Q: The target is a SET domain-containing protein: MKYKPLPFYLTIKQSEVHGLGLFSLTEIPKDTTIGMTHIEIENDLIRTPLGGFINHADKSNCVKKKHNNKWFLKTNEDIKANQELTLTYDLYKP

The starting design is a 93-residue minibinder: SELERLIKQLRKLLRFAKDDSIEFVNLIFSLMIEYAAWNGDEEAVERIQKIHEKVKEEFEKEGKLNYELAEEAVEEGIEIIKKTPNYKYNLYH

In silico complex, binder last:
Amino acid sequence: MKYKPLPFYLTIKQSEVHGLGLFSLTEIPKDTTIGMTHIEIENDLIRTPLGGFINHADKSNCVKKKHNNKWFLKTNEDIKANQELTLTYDLYKP
Amino acid sequence: SELERLIKQLRKLLRFAKDDSIEFVNLIFSLMIEYAAWNGDEEAVERIQKIHEKVKEEFEKEGKLNYELAEEAVEEGIEIIKKTPNYKYNLYH
């Protein structure tokens, strides 16, 4: 089975916001955990491919949830087909 | 360099795969494949994908991670990305 860096219901397309962005191919219910965006190992915050494609928005439709040393992307509202997924970067975001 | 930083991260992740975690191996290969793809080296992408499939097939067959196989596979992938041009990666990031 071929590795895919994104869930099958997501794709990467040209964003209206900035460069490339992460888009849903289907509807996604609110509060759906999509996947890991970052993992911290030995003081190094390693960004996954999923974490690298999601763009910032001030009023985002996704949130990042920490569990131990991992951060996961989770929908914060119902997502429509062909909608860009966005995340609000934290105020301390580098 | 971005490549040197990536390689260090891959090796850190590999050490954590010792706990029989196929998920760390899958992440490692996704990062190597992403690097090759962003730099437009389609041959490298295919080669790294094939190496990853061998590790996954052995994992599925045995029900546990063969760490020695995974370590050899990761190092092979690292050698491939060392030869991948990194011009396009810098343009997109």
């Amino acid at each position: 089975m071929k590795y895919k860096p994104l869930p099958f219901y997501l794709t990467i397309k040209q964003s209206e916001v900035h460069g490339l962005g992460l888009f849903s191919l289907t509807e996604i219910p609110k509060d759906t955990t999509i996947g890991m965006t970052h993992i911290e190992i030995e003081n190094d915050l390693i960004r996954t491919p999923l974490g690298g494609f999601i763009n910032h928005a001030d009023k985002s439709n996704c949130v990042k949830k920490k569990h131990n040393n991992k951060w996961f992307l989770k929908t914060n509202e119902d997502i429509k087909a062909n909608q860009e997924l966005t995340l609000t970067y934290d105020l301390y975001k580098p | 360099s971005e490549l040197e930083r990536l390689i260090k991260q891959l090796r850190k992740l590999l050490r954590f795969a010792k706990d029989d975690s196929i998920e760390f191996v899958n992440l490692i290969f996704s990062l190597m494949i992403e690097y090759a793809a962003w730099n437009g080296d389609e041959e490298a992408v295919e080669r790294i994908q094939k190496i990853h499939e061998k590790v996954k097939e052995e994992f599925e067959k045995e029900g546990k991670l063969n760490y020695e196989l995974a370590e050899e596979a990761v190092e092979e992938g690292i050698e491939i990305i060392k030869k991948t041009p990194n011009y396009k990666y810098n343009l997109y990031h």

How does it sit?

A: All structures and binding effects here are computed, not measured. The binder's first helix lies along target Ile41, Glu42, Asp44 and Ile46, mixing nonpolar contacts with salt bridges. Its second helix reaches target Tyr3, Ile39, Thr48, Pro49 and Phe53, and its third also meets Tyr3.

Q: What happens with the binder changes p.Leu13Phe, p.Ser30Gln and p.Glu53Ile?

A: Leu13 rests against target Ile41 and Ile46, Ser30 hydrogen-bonds to target Tyr3, and Glu53 grazes target Lys2. The variant underperforms badly in silico, with no reliable placement. Larger side chains at binder positions 13 and 30 may crowd the interface.

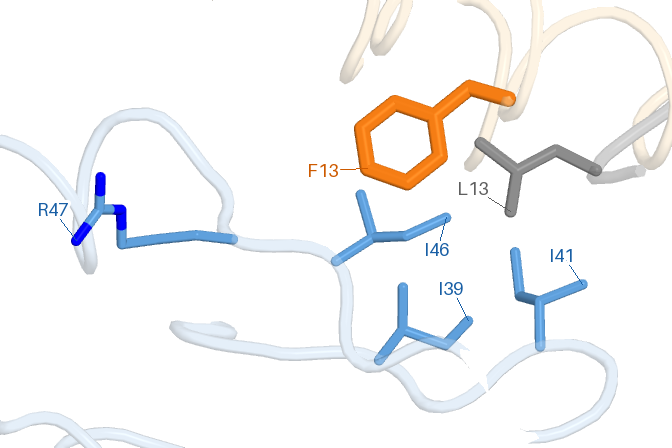
p.Leu13Phe near target Ile41 and Ile46, with the old side chain gray, the new one orange and target residues blue. In every panel, a dashed line is a polar contact in that particular model; a bond that most other predictions lack is treated as absent in the text.

Q: And p.Phe16Glu, p.Phe24Tyr and p.Lys56Gln?

A: Phe16 touches target Ile41, Phe24 touches target Ile39, and Lys56 skims target Lys2 and Tyr3. By the model, this variant is far less likely to bind, and its position is uncertain. A charge and a hydroxyl may be poor partners for those isoleucines.

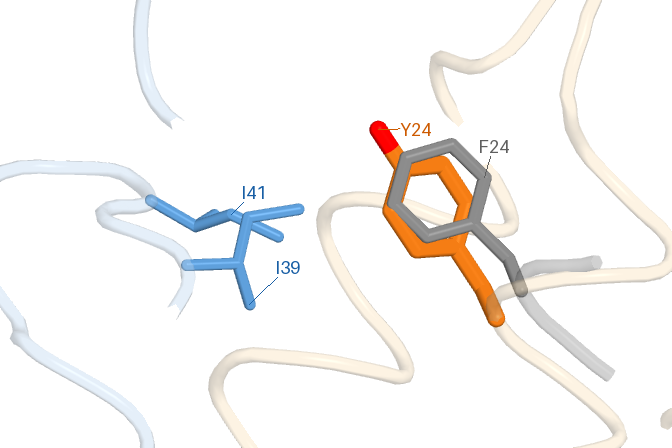
p.Phe24Tyr, overlaid on the earlier pose, near target Ile39 and Ile41.

Q: What about p.Glu23Phe with p.Ser30Gly?

A: Glu23 has no lasting contact, while Ser30 bonds to target Tyr3. The pair outperforms the start in silico and becomes the best design so far. The binder shifts, setting Phe23 against target Tyr3, Met36 and Ile39, while its Glu34 gains a salt bridge to target Arg47. The ring may cover nonpolar surface, and tiny glycine may allow the move.

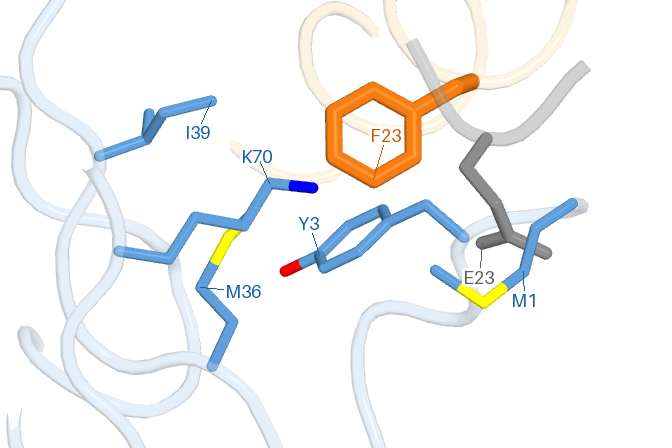
p.Glu23Phe near target Tyr3, Met36 and Ile39.

Q: How do p.Gln9Arg, p.Phe23Asp and p.Trp38Arg fare?

A: Gln9 contacts target Ile46, Phe23 fills its new patch, and Trp38 covers target Gly19, Leu20 and Phe53. Predicted binding is about level, so none is kept. In a shifted pose, Asp23 loses the patch, but Arg9 pairs with target Asp44 and Arg38 hydrogen-bonds to target Gly52's backbone. Gains may offset losses.

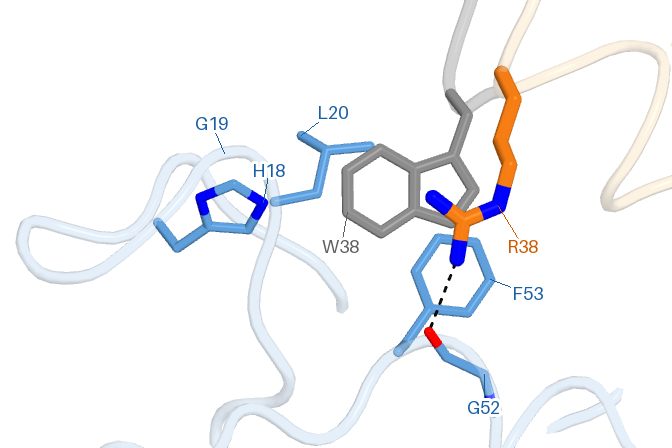
p.Trp38Arg near target Leu20, Gly52 and Phe53.

Q: Next, p.Asn26Asp, p.Trp38Lys and p.His93Asn?

A: Asn26 hydrogen-bonds to target Tyr3's backbone, Trp38 lies on target Leu20 and Phe53, and His93 bonds to target Arg47 and Gly52. The model rates this variant more likely to bind, and all three carry forward. Asp26 still touches target Tyr3, while Asn93 makes only light contact. Lys38 bonds to target Gly52's backbone and stays against Phe53, which may outweigh repulsion from nearby Arg47.

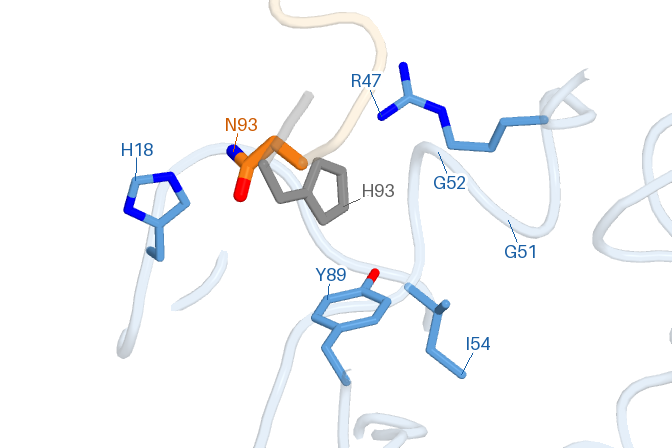
p.His93Asn near target Arg47, Gly52 and Tyr89.

Q: What do p.Leu13Trp and p.Glu34Leu do?

A: Leu13 touches target Ile46, and Glu34 bridges to target Arg47 beside Gly52 and Phe53. In silico, the variant falls far below the best design so far and has no dependable pose. Tryptophan may be too bulky, and leucine cannot pair with arginine's charge.

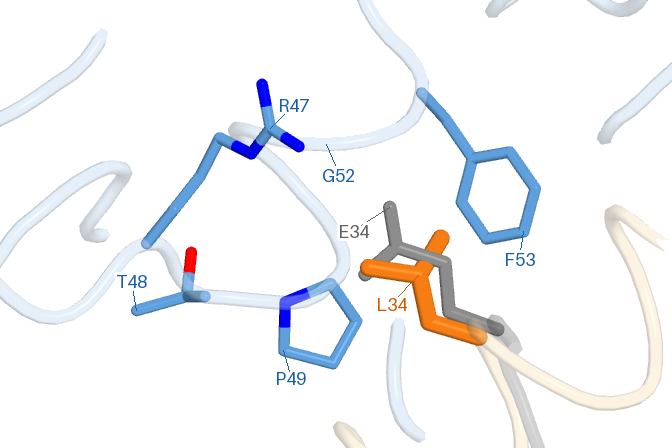
p.Glu34Leu near target Arg47, Gly52 and Phe53.

Q: And p.Lys12Ala with p.Phe23Met?

A: Lys12 touches target Ile41 and bridges to Asp44, while Phe23 contacts target Tyr3, Met36 and Ile39. This pair underperforms heavily in silico. Both replacements merely brush the target, and the binder moves, pulling its Asp26 and Leu27 off target Tyr3. Since Asp23 was tolerated alongside other changes, losing the ring may not be the whole explanation.

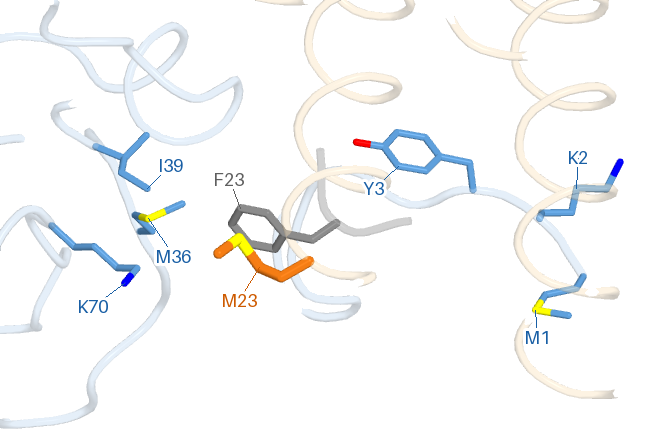
p.Phe23Met near target Tyr3, Met36 and Ile39.

Q: What of p.Ile22Tyr, p.Leu91Trp and p.Asn93Val?

A: Ile22 meets target Lys2, Leu91's backbone bonds to target Arg47, and Asn93 sits loosely by target Arg47 and Tyr89. The variant is less likely to bind, by the model. Tyr22 and Trp91 keep the old contacts, and Val93 settles against target Arg47 and Tyr89. However, binder Asn90 loses its backbone bond to that arginine, perhaps loosening the tail.

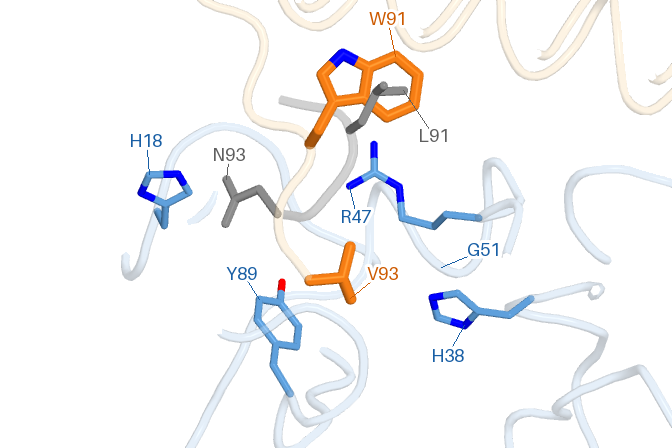
p.Asn93Val and p.Leu91Trp near target His38, Arg47 and Tyr89.

Q: How about p.Asp20Gly and p.Leu69Phe?

A: Neither Asp20, in a loop, nor Leu69, in the fourth helix, steadily touches the target. Together the changes outperform the best design so far in silico and are kept. The new residues make no lasting contact either, though binder Lys12 moves from target Ile41 to Glu42. The contacts don't explain the gain.

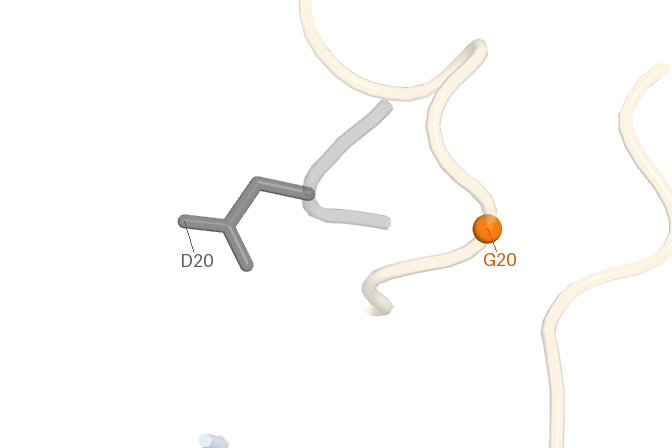
p.Asp20Gly, with the old binder overlaid on the new pose and no target residue close enough to draw.

Q: What follows from p.Leu13Gln, p.Leu31Phe and p.Glu60Gln?

A: Leu13 touches target Ile46, Leu31 lies on target Thr48 and Pro49, and Glu60 pairs with target Lys2. The model finds binding much less likely. Phe31 adds contacts with target Ile46 and Arg47, and Gln13 moves to target Ile41 and Glu42. But Gln60 cannot form a salt bridge, and binder Lys12 loses its bridge to target Glu42. Those losses may outweigh the added surface.

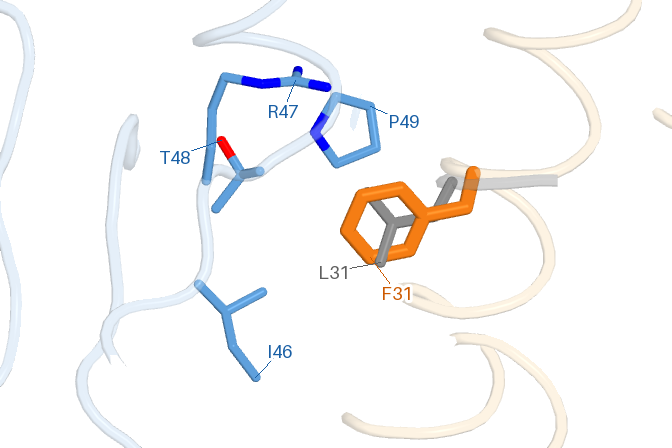
p.Leu31Phe near target Ile46, Arg47, Thr48 and Pro49.

Q: And p.Phe16Ala, p.Leu31Ile and p.Tyr87Lys?

A: Phe16 leans on target Ile41 and Glu42, Leu31 on target Thr48 and Pro49, and Tyr87 has no stable contact. The variant roughly ties in silico and is set aside. Ala16 only grazes target Ile41, Ile31 keeps target Pro49, and Lys87 stays clear. Binder Gln9 and Lys12 gain contacts with target Asp44, possibly compensating.

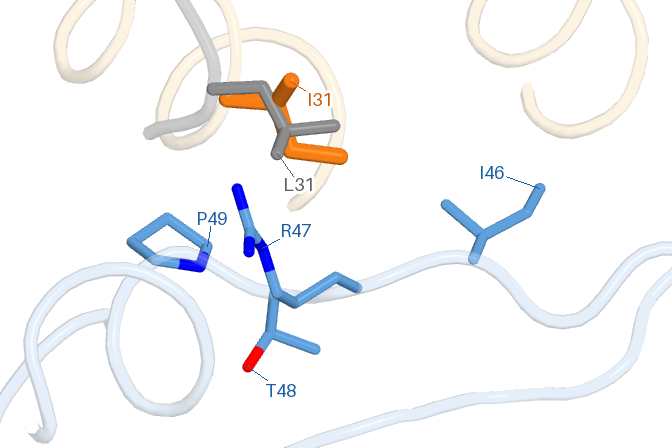
p.Leu31Ile near target Thr48 and Pro49.

Q: What about p.Leu13Tyr, p.Leu27Val and p.Asn93Pro?

A: Leu13 contacts target Ile46, Leu27 spans target Tyr3 and Thr48, and Asn93 now bonds to target Arg47 beside Tyr89. The variant underperforms by a wide margin in silico, without a trustworthy pose. Tyrosine may crowd its site, valine may fall short, and proline lacks asparagine's hydrogen-bonding side chain.

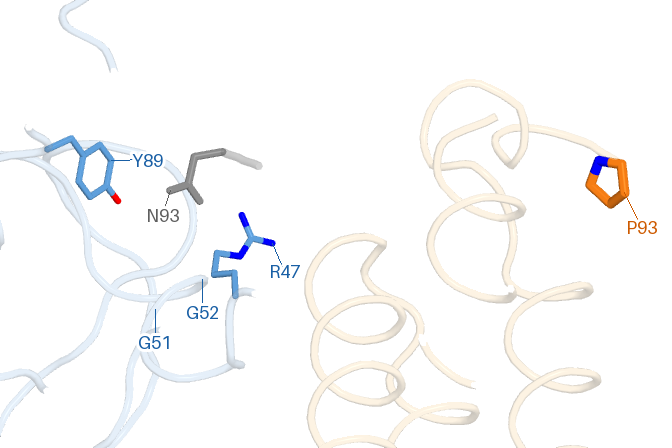
p.Asn93Pro, overlaid on the earlier pose, near target Arg47 and Tyr89.

Q: Suppose p.Phe16Ala and p.Leu31Ile come with p.Met32Leu?

A: Phe16 again starts on target Ile41 and Glu42, and Leu31 on target Thr48 and Pro49. Met32 has no regular contact. This combination is more likely to bind, by the model, and becomes the best design so far. Its contacts shift as in the Lys87 variant, and Leu32 stays off the target. The difference presumably comes indirectly from gaining Leu32 or keeping Tyr87.

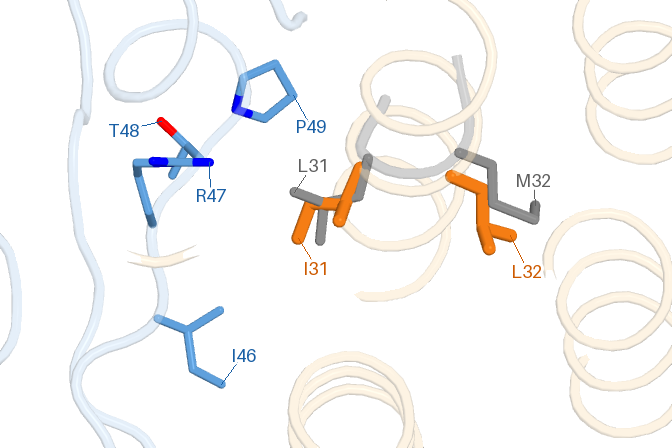
p.Leu31Ile and p.Met32Leu, with target Ile46, Arg47, Thr48 and Pro49.

Q: How do p.Leu3Ile, p.Ala37Leu and p.Lys56Glu turn out?

A: None of the old residues holds a consistent target contact. In silico the variant outperforms the best design so far and replaces it. Ile3 stays clear, Leu37 reaches target Leu20 and Phe53, and Glu56 forms a salt bridge with target Lys2. Both the nonpolar cover and the complementary charge plausibly help.

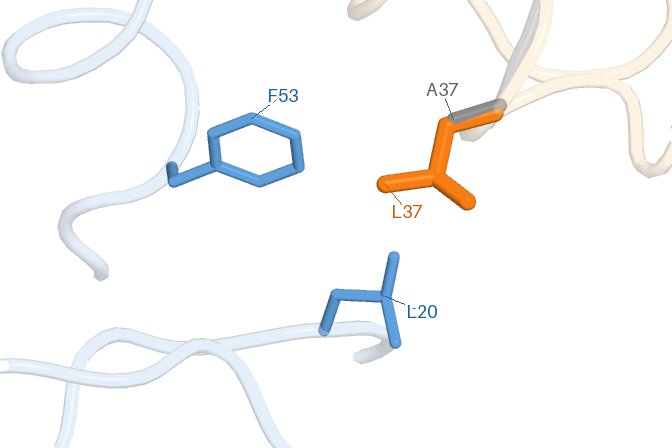
p.Ala37Leu near target Leu20 and Phe53.

Q: And p.Arg15Gln, p.Ala16Lys and p.Glu34Leu?

A: Arg15 pairs with target Glu42, Ala16 skims target Ile41, and Glu34 pairs with target Arg47 beside Phe53. By the model, binding becomes less likely. Lys16 lies against target Ile41 and Leu34 against target Gly52 and Phe53, but Gln15 disengages. The lost salt bridges are the probable cost.

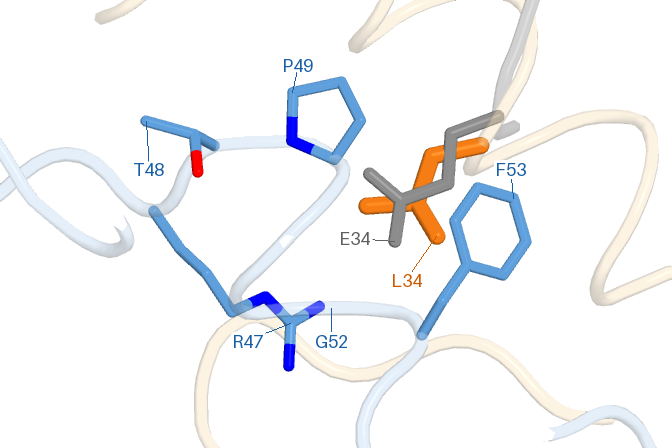
p.Glu34Leu near target Arg47, Gly52 and Phe53.

Q: What about p.Glu34Pro and p.Asn90Ala?

A: Both old residues hold target Arg47, Glu34 by charge and Asn90 through its backbone. The pair underperforms in silico. Both links vanish, and although Pro34 still meets target Phe53, binder Leu37 leaves target Leu20 and Phe53. Proline may also distort the helix.

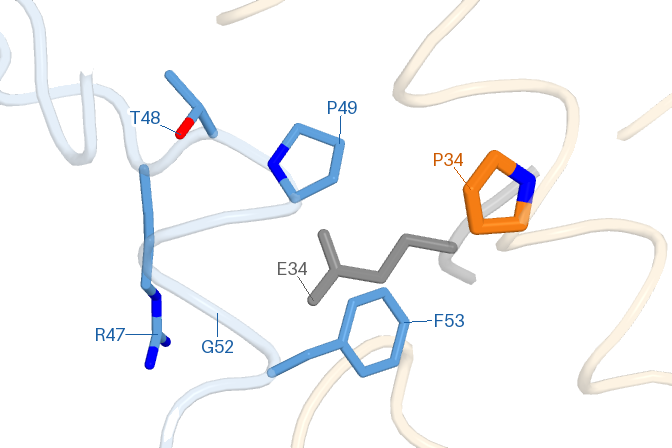
p.Glu34Pro near target Arg47 and Phe53.

Q: Which design is best overall?

A: The variant that added p.Leu3Ile, p.Ala37Leu and p.Lys56Glu. It far outperforms the start in silico, with a confidently predicted interface.

Its sequence is: SEIERLIKQLRKLLRAAKDGSIFFVDLIFGILIEYALKNGDEEAVERIQKIHEKVEEEFEKEGKLNYEFAEEAVEEGIEIIKKTPNYKYNLYN

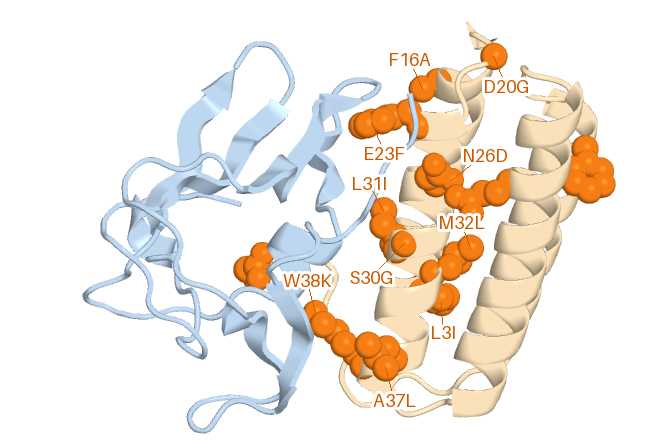
The whole final complex, with the target pale blue, the binder pale orange and side chains differing from the start as orange spheres.

Q: What does this target want from a binder?

A: Changes came in groups, so individual roles are inferences. The predictions favor nonpolar binder side chains on nonpolar patches: Leu13 at target Ile46, Phe23 at target Tyr3 and Met36, Phe24 at target Ile41, Leu27 at target Tyr3 and Thr48, Ile31 at target Pro49, and Leu37 at target Leu20 and Phe53. Small residues suit binder positions 16 and 30.

Around these, they favor complementary charges: binder Lys12 and Arg15 for target Asp44 and Glu42, binder Glu34 for target Arg47, and binder Glu56 and Glu60 for target Lys2. Binder Gln9, Asp26, Lys38, Asn90 and Asn93 add hydrogen bonds.

They disfavor aromatic or polar replacements for binder Leu13, every one of which came with a large predicted loss, and giving up binder Glu34's charge, which always accompanied a predicted decline.